The starting design was a nanobody directed against a DUF952 domain-containing protein from Palleronia marisminoris.

Target sequence: MRIYKVFRAAEWAELERAGETAGSLDDQRDGFIHFSTKDQLGGTLAKHFQGEHGLILAAVETEGLHDRDLKWEAAANGKDYPHLYRPLSLDDVVWHHEIPREGVDTMGLGDE

Starting nanobody: EVQLVESGGGLVQAGGSLRLSCVASGIDVGAYGMAWYRQPPGNERDWVATISGSGTHYADSVKGRFTVSRDNAKNTLYLQMNSLEPEDTATYYCWDWGKQIWGQGTLVTVSS

This is the structural model for those sequences.
Amino acid sequence: MRIYKVFRAAEWAELERAGETAGSLDDQRDGFIHFSTKDQLGGTLAKHFQGEHGLILAAVETEGLHDRDLKWEAAANGKDYPHLYRPLSLDDVVWHHEIPREGVDTMGLGDE
Amino acid sequence: EVQLVESGGGLVQAGGSLRLSCVASGIDVGAYGMAWYRQPPGNERDWVATISGSGTHYADSVKGRFTVSRDNAKNTLYLQMNSLEPEDTATYYCWDWGKQIWGQGTLVTVSS
């Protein structure tokens, strides 16, 4: 199954520099890295990244993660979101792309 | 100077209990998520437990037996380990999500 992380450009640059990341400031405060499924991306972008540009979408396969590091946990809306209880390695990332100005829906996610 | 120092490890019989401590320097224990990991002999480091403002979270293998807590006045993270099993034998490390540093580890050996 494919899950996604939205990075700000500086956050992505830090992952490339260090080879791993503890995630965003929100991830670091919570003690796990927040991911989204394809269907959750629109809500994530609207709630947390409104009006931001130059964002990087990174794809991760859950089959490449140890099951004990990944938990599906309910957010305030009652839906389960994937949470990673370790730093994310650059080696975990299948691909990354800048999100187009036209939006994430134009990226053809789910056709791969 | 930023440092995490674990202590409280030792030899204990199966069914016994231990309390590990992780004393932090140059880190505010309450500011970000903090976690315990363990490395069994000859194996990779595994997530055990996390504490943050969002609550406490446990790996399935320790849930109900281990309790993570922190004391901000003493700047210390704790792991209370009950009903210990030989499979809990490992070096236990504490991790701070904010500073992204590890402690040096404390060895726990559970005899059958």

Residues are numbered sequentially along each chain, not by an antibody convention. Every structure and binding outcome described here was computed rather than measured.

In the starting model, binder Y32 and G33 in CDR1 lay against target Q28 and R29. From CDR2, T50 and S52 met target G31 and D30, while H57 reached target E73 and Y85. From CDR3, W95 rested on target P87, Q100 on target A22, and W97 between target residues 28–33 and 86–87. Framework residues Y37 and W47 also engaged target Y85, and E44, D46 and D60 paired with target H66, R68 and K71, respectively. Each variant was made from, and compared with, the best design so far, called the working design.

## A31D

Predicted binding was much weaker with A31D. The CDR1 alanine had only grazed target R29, and the aspartate instead grazed target K71. Binder E44, D46 and W95 also lost interactions with target H66, R68 and P87. Such scattered changes suggested that the whole nanobody had shifted, although the contacts did not reveal why.

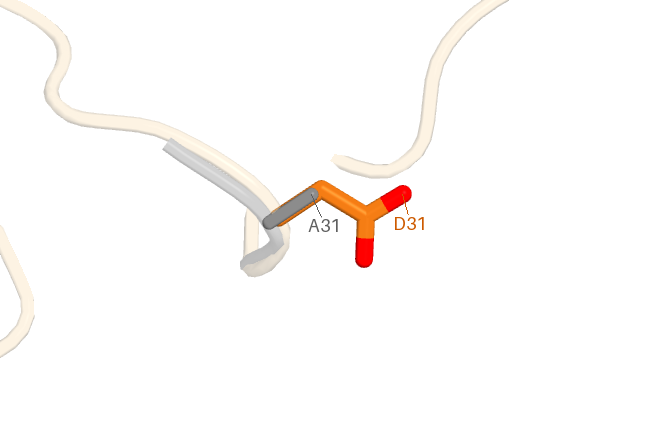
A31D, with the old binder laid onto the new pose and no target residue close enough to draw; close-ups show old side chains in gray, new ones in orange and target residues in blue. Only one of the repeated predictions is pictured each time, with dashes for its possible hydrogen bonds; the text goes by what most predictions agree on, which may be fewer bonds.

## T50S

T50S lowered predicted affinity. Threonine had packed against target G31 and Y85, whereas serine reached only Y85. The missing methyl group had probably helped fill the space beside the glycine.

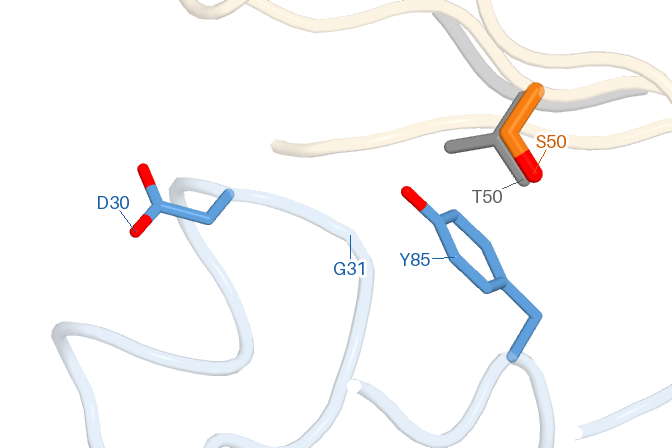
T50S with target D30, G31 and Y85.

## W97F

The W97F variant was a far poorer predicted binder. Tryptophan had touched target A22, Q28, G31, F32, I33, R86 and P87 and hydrogen-bonded to the G31 backbone. Phenylalanine retained only the packing on Q28 and G31, apparently being too small to span the site. Binder Y37 and S54 gained contacts, but binder G33 and H57 lost hydrogen bonds to target R29 and E73.

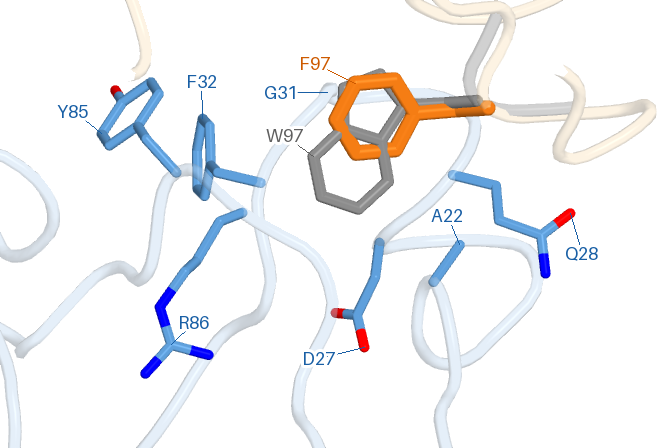
W97F among target A22, D27, Q28, G31, F32, Y85 and R86.

## Q100F

With Q100F, predicted affinity fell sharply. Glutamine had rested on target A22, and phenylalanine extended this contact to target E20, T21 and P87. The broader packing did not explain the result, though a rigid, nonpolar ring may have suited this partly polar surface poorly.

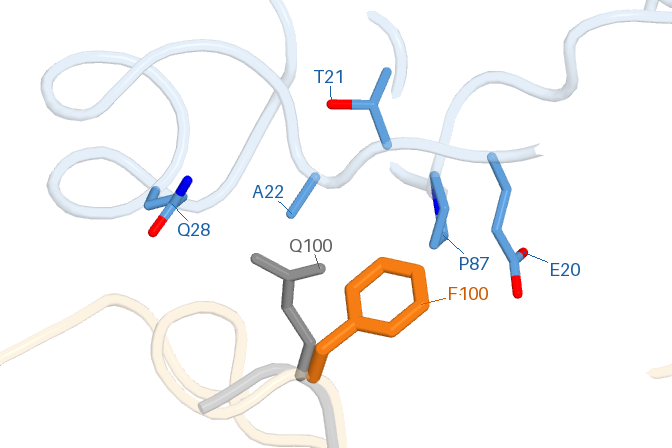
Q100F near target E20, T21, A22, Q28 and P87.

## G33P

G33P greatly weakened predicted binding. The glycine had formed backbone-to-backbone hydrogen bonds with target Q28 and R29. Proline, which has no amide hydrogen to donate, merely packed against target R29 and G31. Binder Y32 lost its contact with target Q28, and binder T50 lost its packing. Binder Y37 and W47 gained contacts, but binder D46 approached the like-charged target D69. Disrupting the backbone pairing seemed to have unsettled the wider interface.

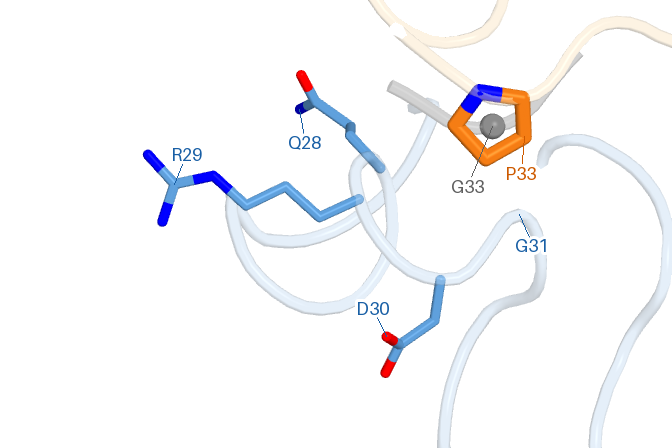
G33P against target Q28, R29, D30 and G31.

## S52R

Predicted affinity was far lower for S52R. The CDR2 serine had packed on target D30 and hydrogen-bonded to its backbone. Arginine might in principle pair with that aspartate, but the variant could not be placed reliably on the target, perhaps because the long side chain lacked room.

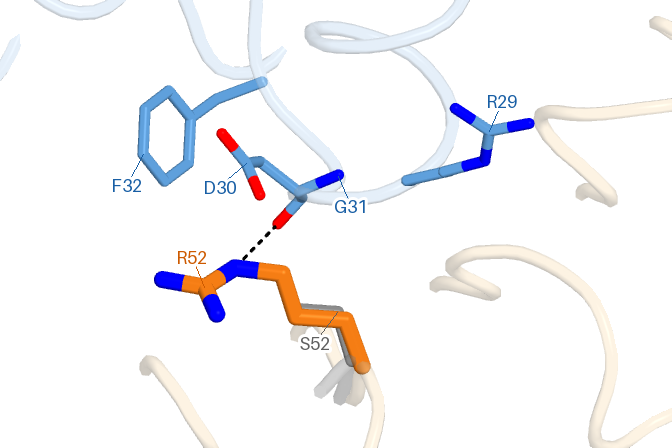
S52R with target R29, D30, G31 and F32.

## S52Q

S52Q also gave a much poorer predicted binder. Glutamine still packed against target D30 but did not reproduce the serine's hydrogen bond. Its polar group probably sat too far from the binder backbone to serve so close a partner.

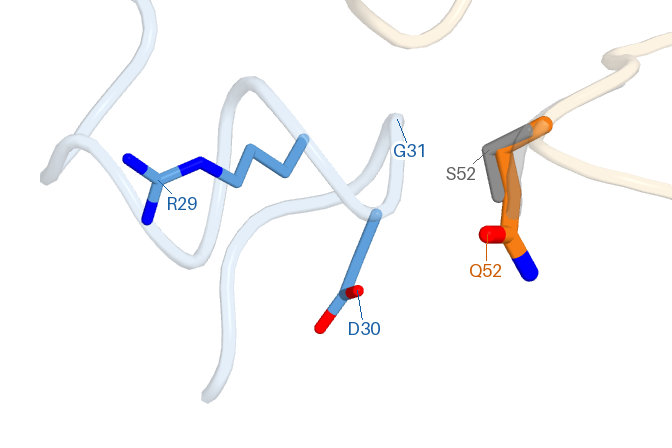
S52Q beside target R29, D30 and G31.

## G33D

Predicted binding dropped steeply with G33D. No dependable model of the complex emerged to show what became of the backbone pairing with target Q28 and R29. As with proline, a side chain may have obstructed the close approach that glycine allowed, here also bringing negative charge near target D27 and D30.

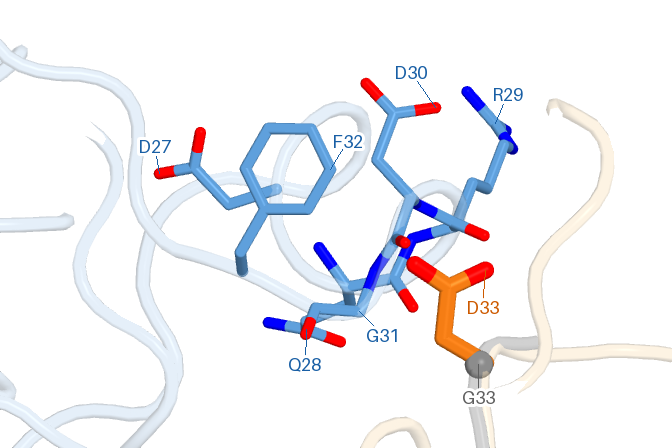
G33D laid onto the earlier design's pose, with target residues D27 through F32.

## Y32R

The mutation Y32R left predicted affinity much lower. Tyrosine had lain against target Q28 and R29, whereas the variant's binding position was uncertain. Arginine plausibly lost the benefit of the ring's flat packing surface and faced repulsion from target R29.

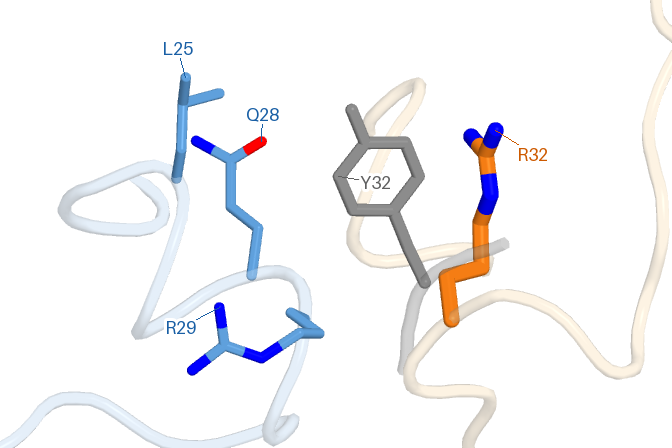
Y32R near target L25, Q28 and R29.

## W97Q

W97Q made predicted binding far weaker, and no credible pose was found. Glutamine can donate a hydrogen bond, as tryptophan had to target G31, but it lacks the broad ring that had reached from target A22 to P87. Together with W97F, this pointed to the size and shape of the ring as the important features.

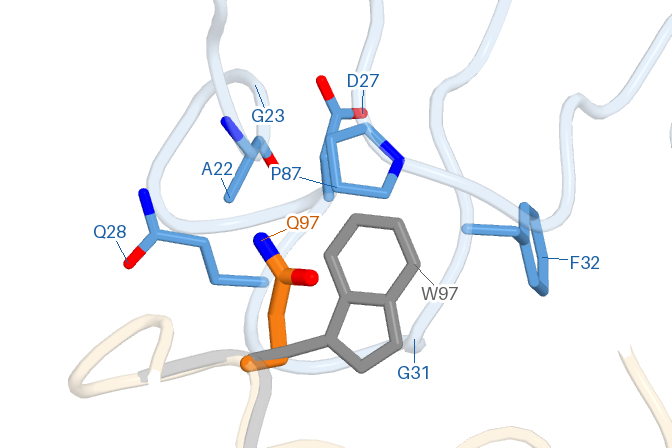
W97Q laid onto the earlier design's pose, with target A22, G23, D27, Q28, G31, F32 and P87.

## H57N/W97Y

The double mutant H57N/W97Y was a much poorer predicted binder. It altered both the histidine bonded to target E73 and Y85 and the extensively packed tryptophan, and its placement remained unresolved. Earlier results at binder position 97 made tyrosine a suspect, but the two effects could not be separated.

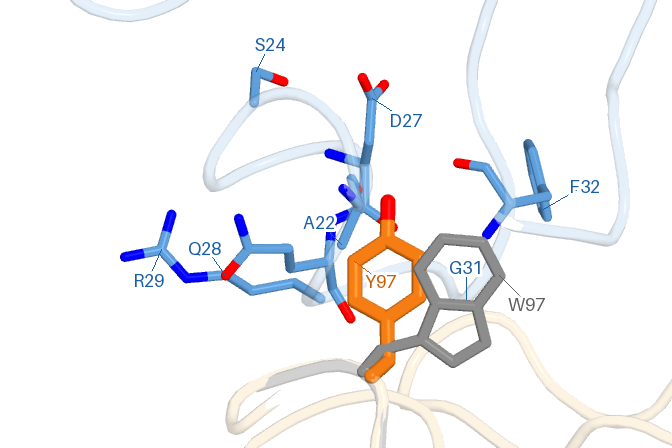
The W97Y mutation of this variant laid onto the earlier design's pose, with target A22, S24, D27, Q28, R29, G31 and F32.

## H57N/Q100K

Predicted affinity was essentially unchanged by H57N/Q100K. Asparagine preserved the histidine's hydrogen bonds to target E73 and Y85 and its packing on Y85, while also touching target K71. Lysine rested on target A22 as glutamine had, and binder S54 gained a hydrogen bond to target D30. Both replacements appeared tolerable, which cast further suspicion on W97Y in the preceding variant. The pair was not carried forward.

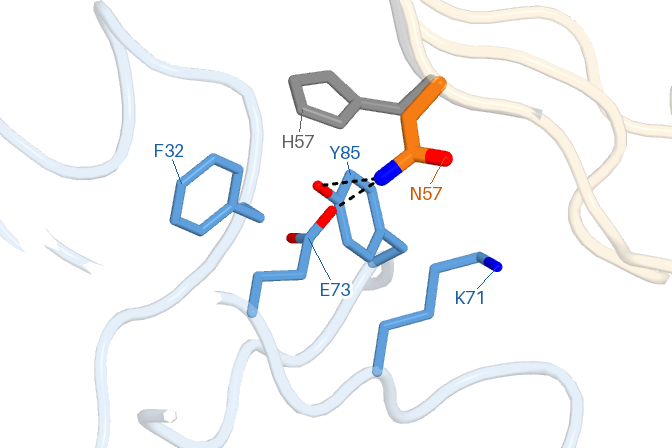
The H57N mutation with target F32, K71, E73 and Y85.

## T50N

For T50N, predicted binding was far weaker. Asparagine stayed against target Y85 but exchanged the threonine's packing on target G31 for a hydrogen bond to its backbone. Since T50S had lost the same packing, a snug nonpolar contact seemed more valuable here than an added polar one.

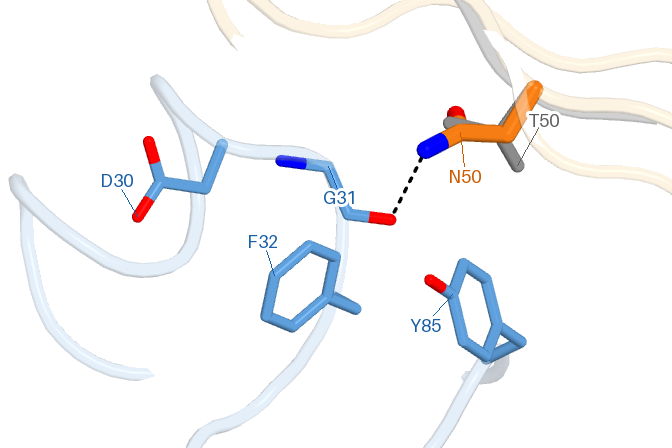
T50N among target D30, G31, F32 and Y85.

## Y32W/G98F

Combining Y32W with G98F reduced predicted affinity greatly. Binder Y32 had packed on target Q28 and R29, and G98 in CDR3 had only brushed Q28. The variant gave no trustworthy complex. Two enlarged side chains may have crowded the same stretch of target, but neither could be blamed individually.

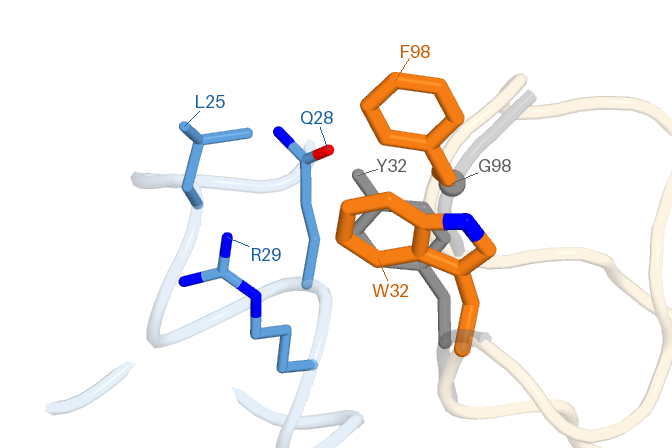
Y32W/G98F laid onto the earlier design's pose, with target L25, Q28 and R29.

## H57I

H57I produced a far poorer predicted binder. Isoleucine packed against target K71 and Y85, as asparagine had, but could not form the hydrogen bonds to target E73 and Y85 that histidine and asparagine shared. The comparison suggested that this position depended on polar bonding.

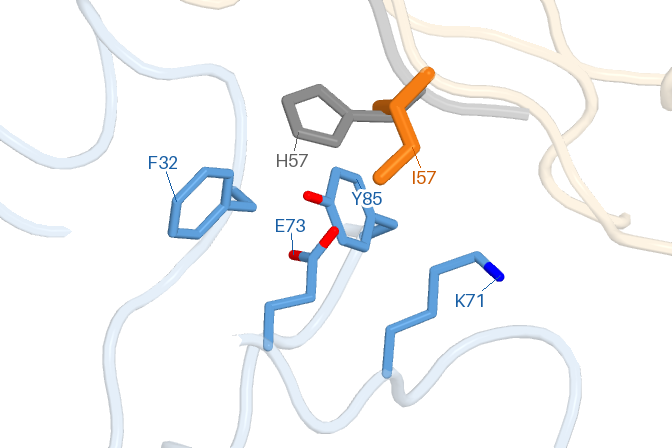
H57I with target F32, K71, E73 and Y85.

## S52E

Predicted binding was much weaker for S52E, which could not be positioned with any certainty. Glutamate removed the hydroxyl that had bonded to the backbone of target D30 and introduced a like charge. Positive, neutral and negative replacements had now all fared badly, so their greater length was the likeliest common cause.

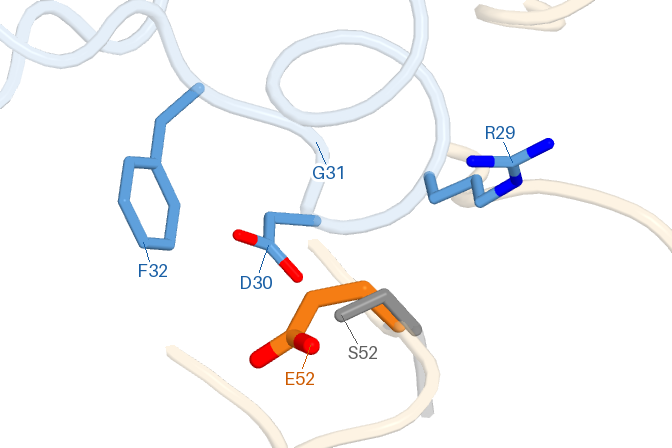
S52E laid onto the earlier design's pose, with target R29, D30, G31 and F32.

## S54K/Q100K

Predicted binding was stronger with S54K/Q100K. Serine 54 in CDR2 had scarcely reached target D30 and F32, whereas lysine packed against D30. Binder K100 kept the contact with target A22, and binder Y37 gained packing on target R86. A positive charge near D30 may have helped, although no salt bridge was modelled. Q100K had earlier belonged to a neutral pair, which hinted at S54K as the contributor, but neither was tested alone. This variant became the working design.

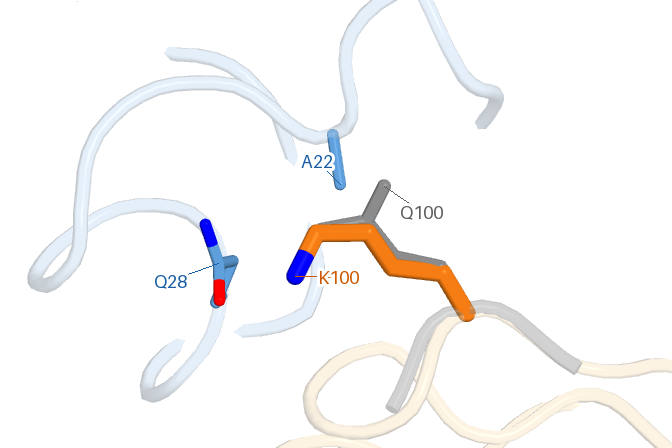
The Q100K mutation beside target A22 and Q28.

## W95Y

Added to the new working design, W95Y raised predicted affinity. Tyrosine packed on target P87 as tryptophan had, preserving a favorable pairing of aromatic ring and proline. Binder W47 gained a backbone hydrogen bond to target D69, while binder W97 lost its hydrogen bond to target G31 but kept its packing. The smaller ring may have let the nanobody settle differently, though the contacts offered no clear explanation. The mutation was retained.

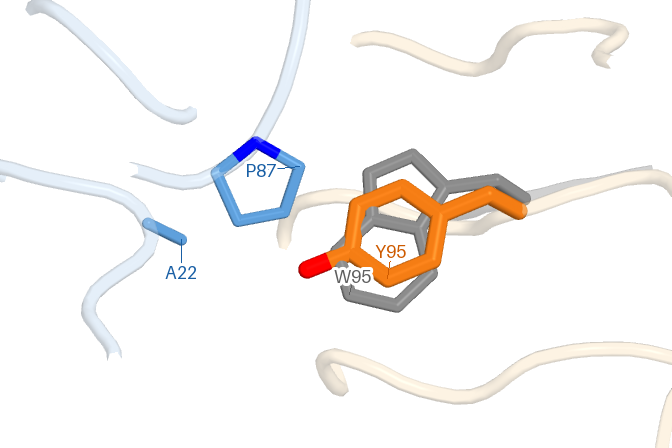
W95Y with target A22 and P87.

## The final design and the target's preferences

The best design overall carried S54K/W95Y/Q100K. It was a better predicted binder than the starting nanobody, and its interface was modelled with confidence.

Final nanobody: EVQLVESGGGLVQAGGSLRLSCVASGIDVGAYGMAWYRQPPGNERDWVATISGKGTHYADSVKGRFTVSRDNAKNTLYLQMNSLEPEDTATYYCYDWGKKIWGQGTLVTVSS

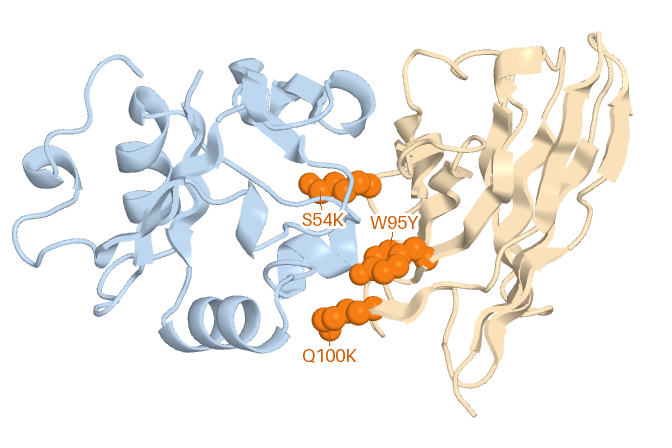
The whole final complex, with the target in pale blue, the binder in pale orange and side chains that differ from the start as orange spheres.

The predictions favored a close fit along target Q28 to G31, supplied by binder glycine 33, tyrosine 32, serine 52 and threonine 50, with alanine preferred to aspartate at binder position 31. They favored tryptophan at binder position 97, apparently for its broad packing more than its hydrogen bond, and a side chain at 57, histidine or asparagine, able to bond to target E73 and Y85. The framework contacts, including salt bridges to target R68 and K71, persisted in the final design but were never tested by mutation.

Predicted gains came from tyrosine at binder position 95, against target P87, and from the pair of lysines at 54 and 100, beside target D30 and A22. The models argued against replacing binder glycine 33, lengthening residue 52, shrinking residue 97, or placing arginine at 32, isoleucine at 57 or phenylalanine at 100. On this target, they favored preserving the close backbone pairing and aromatic packing over simply adding contacts.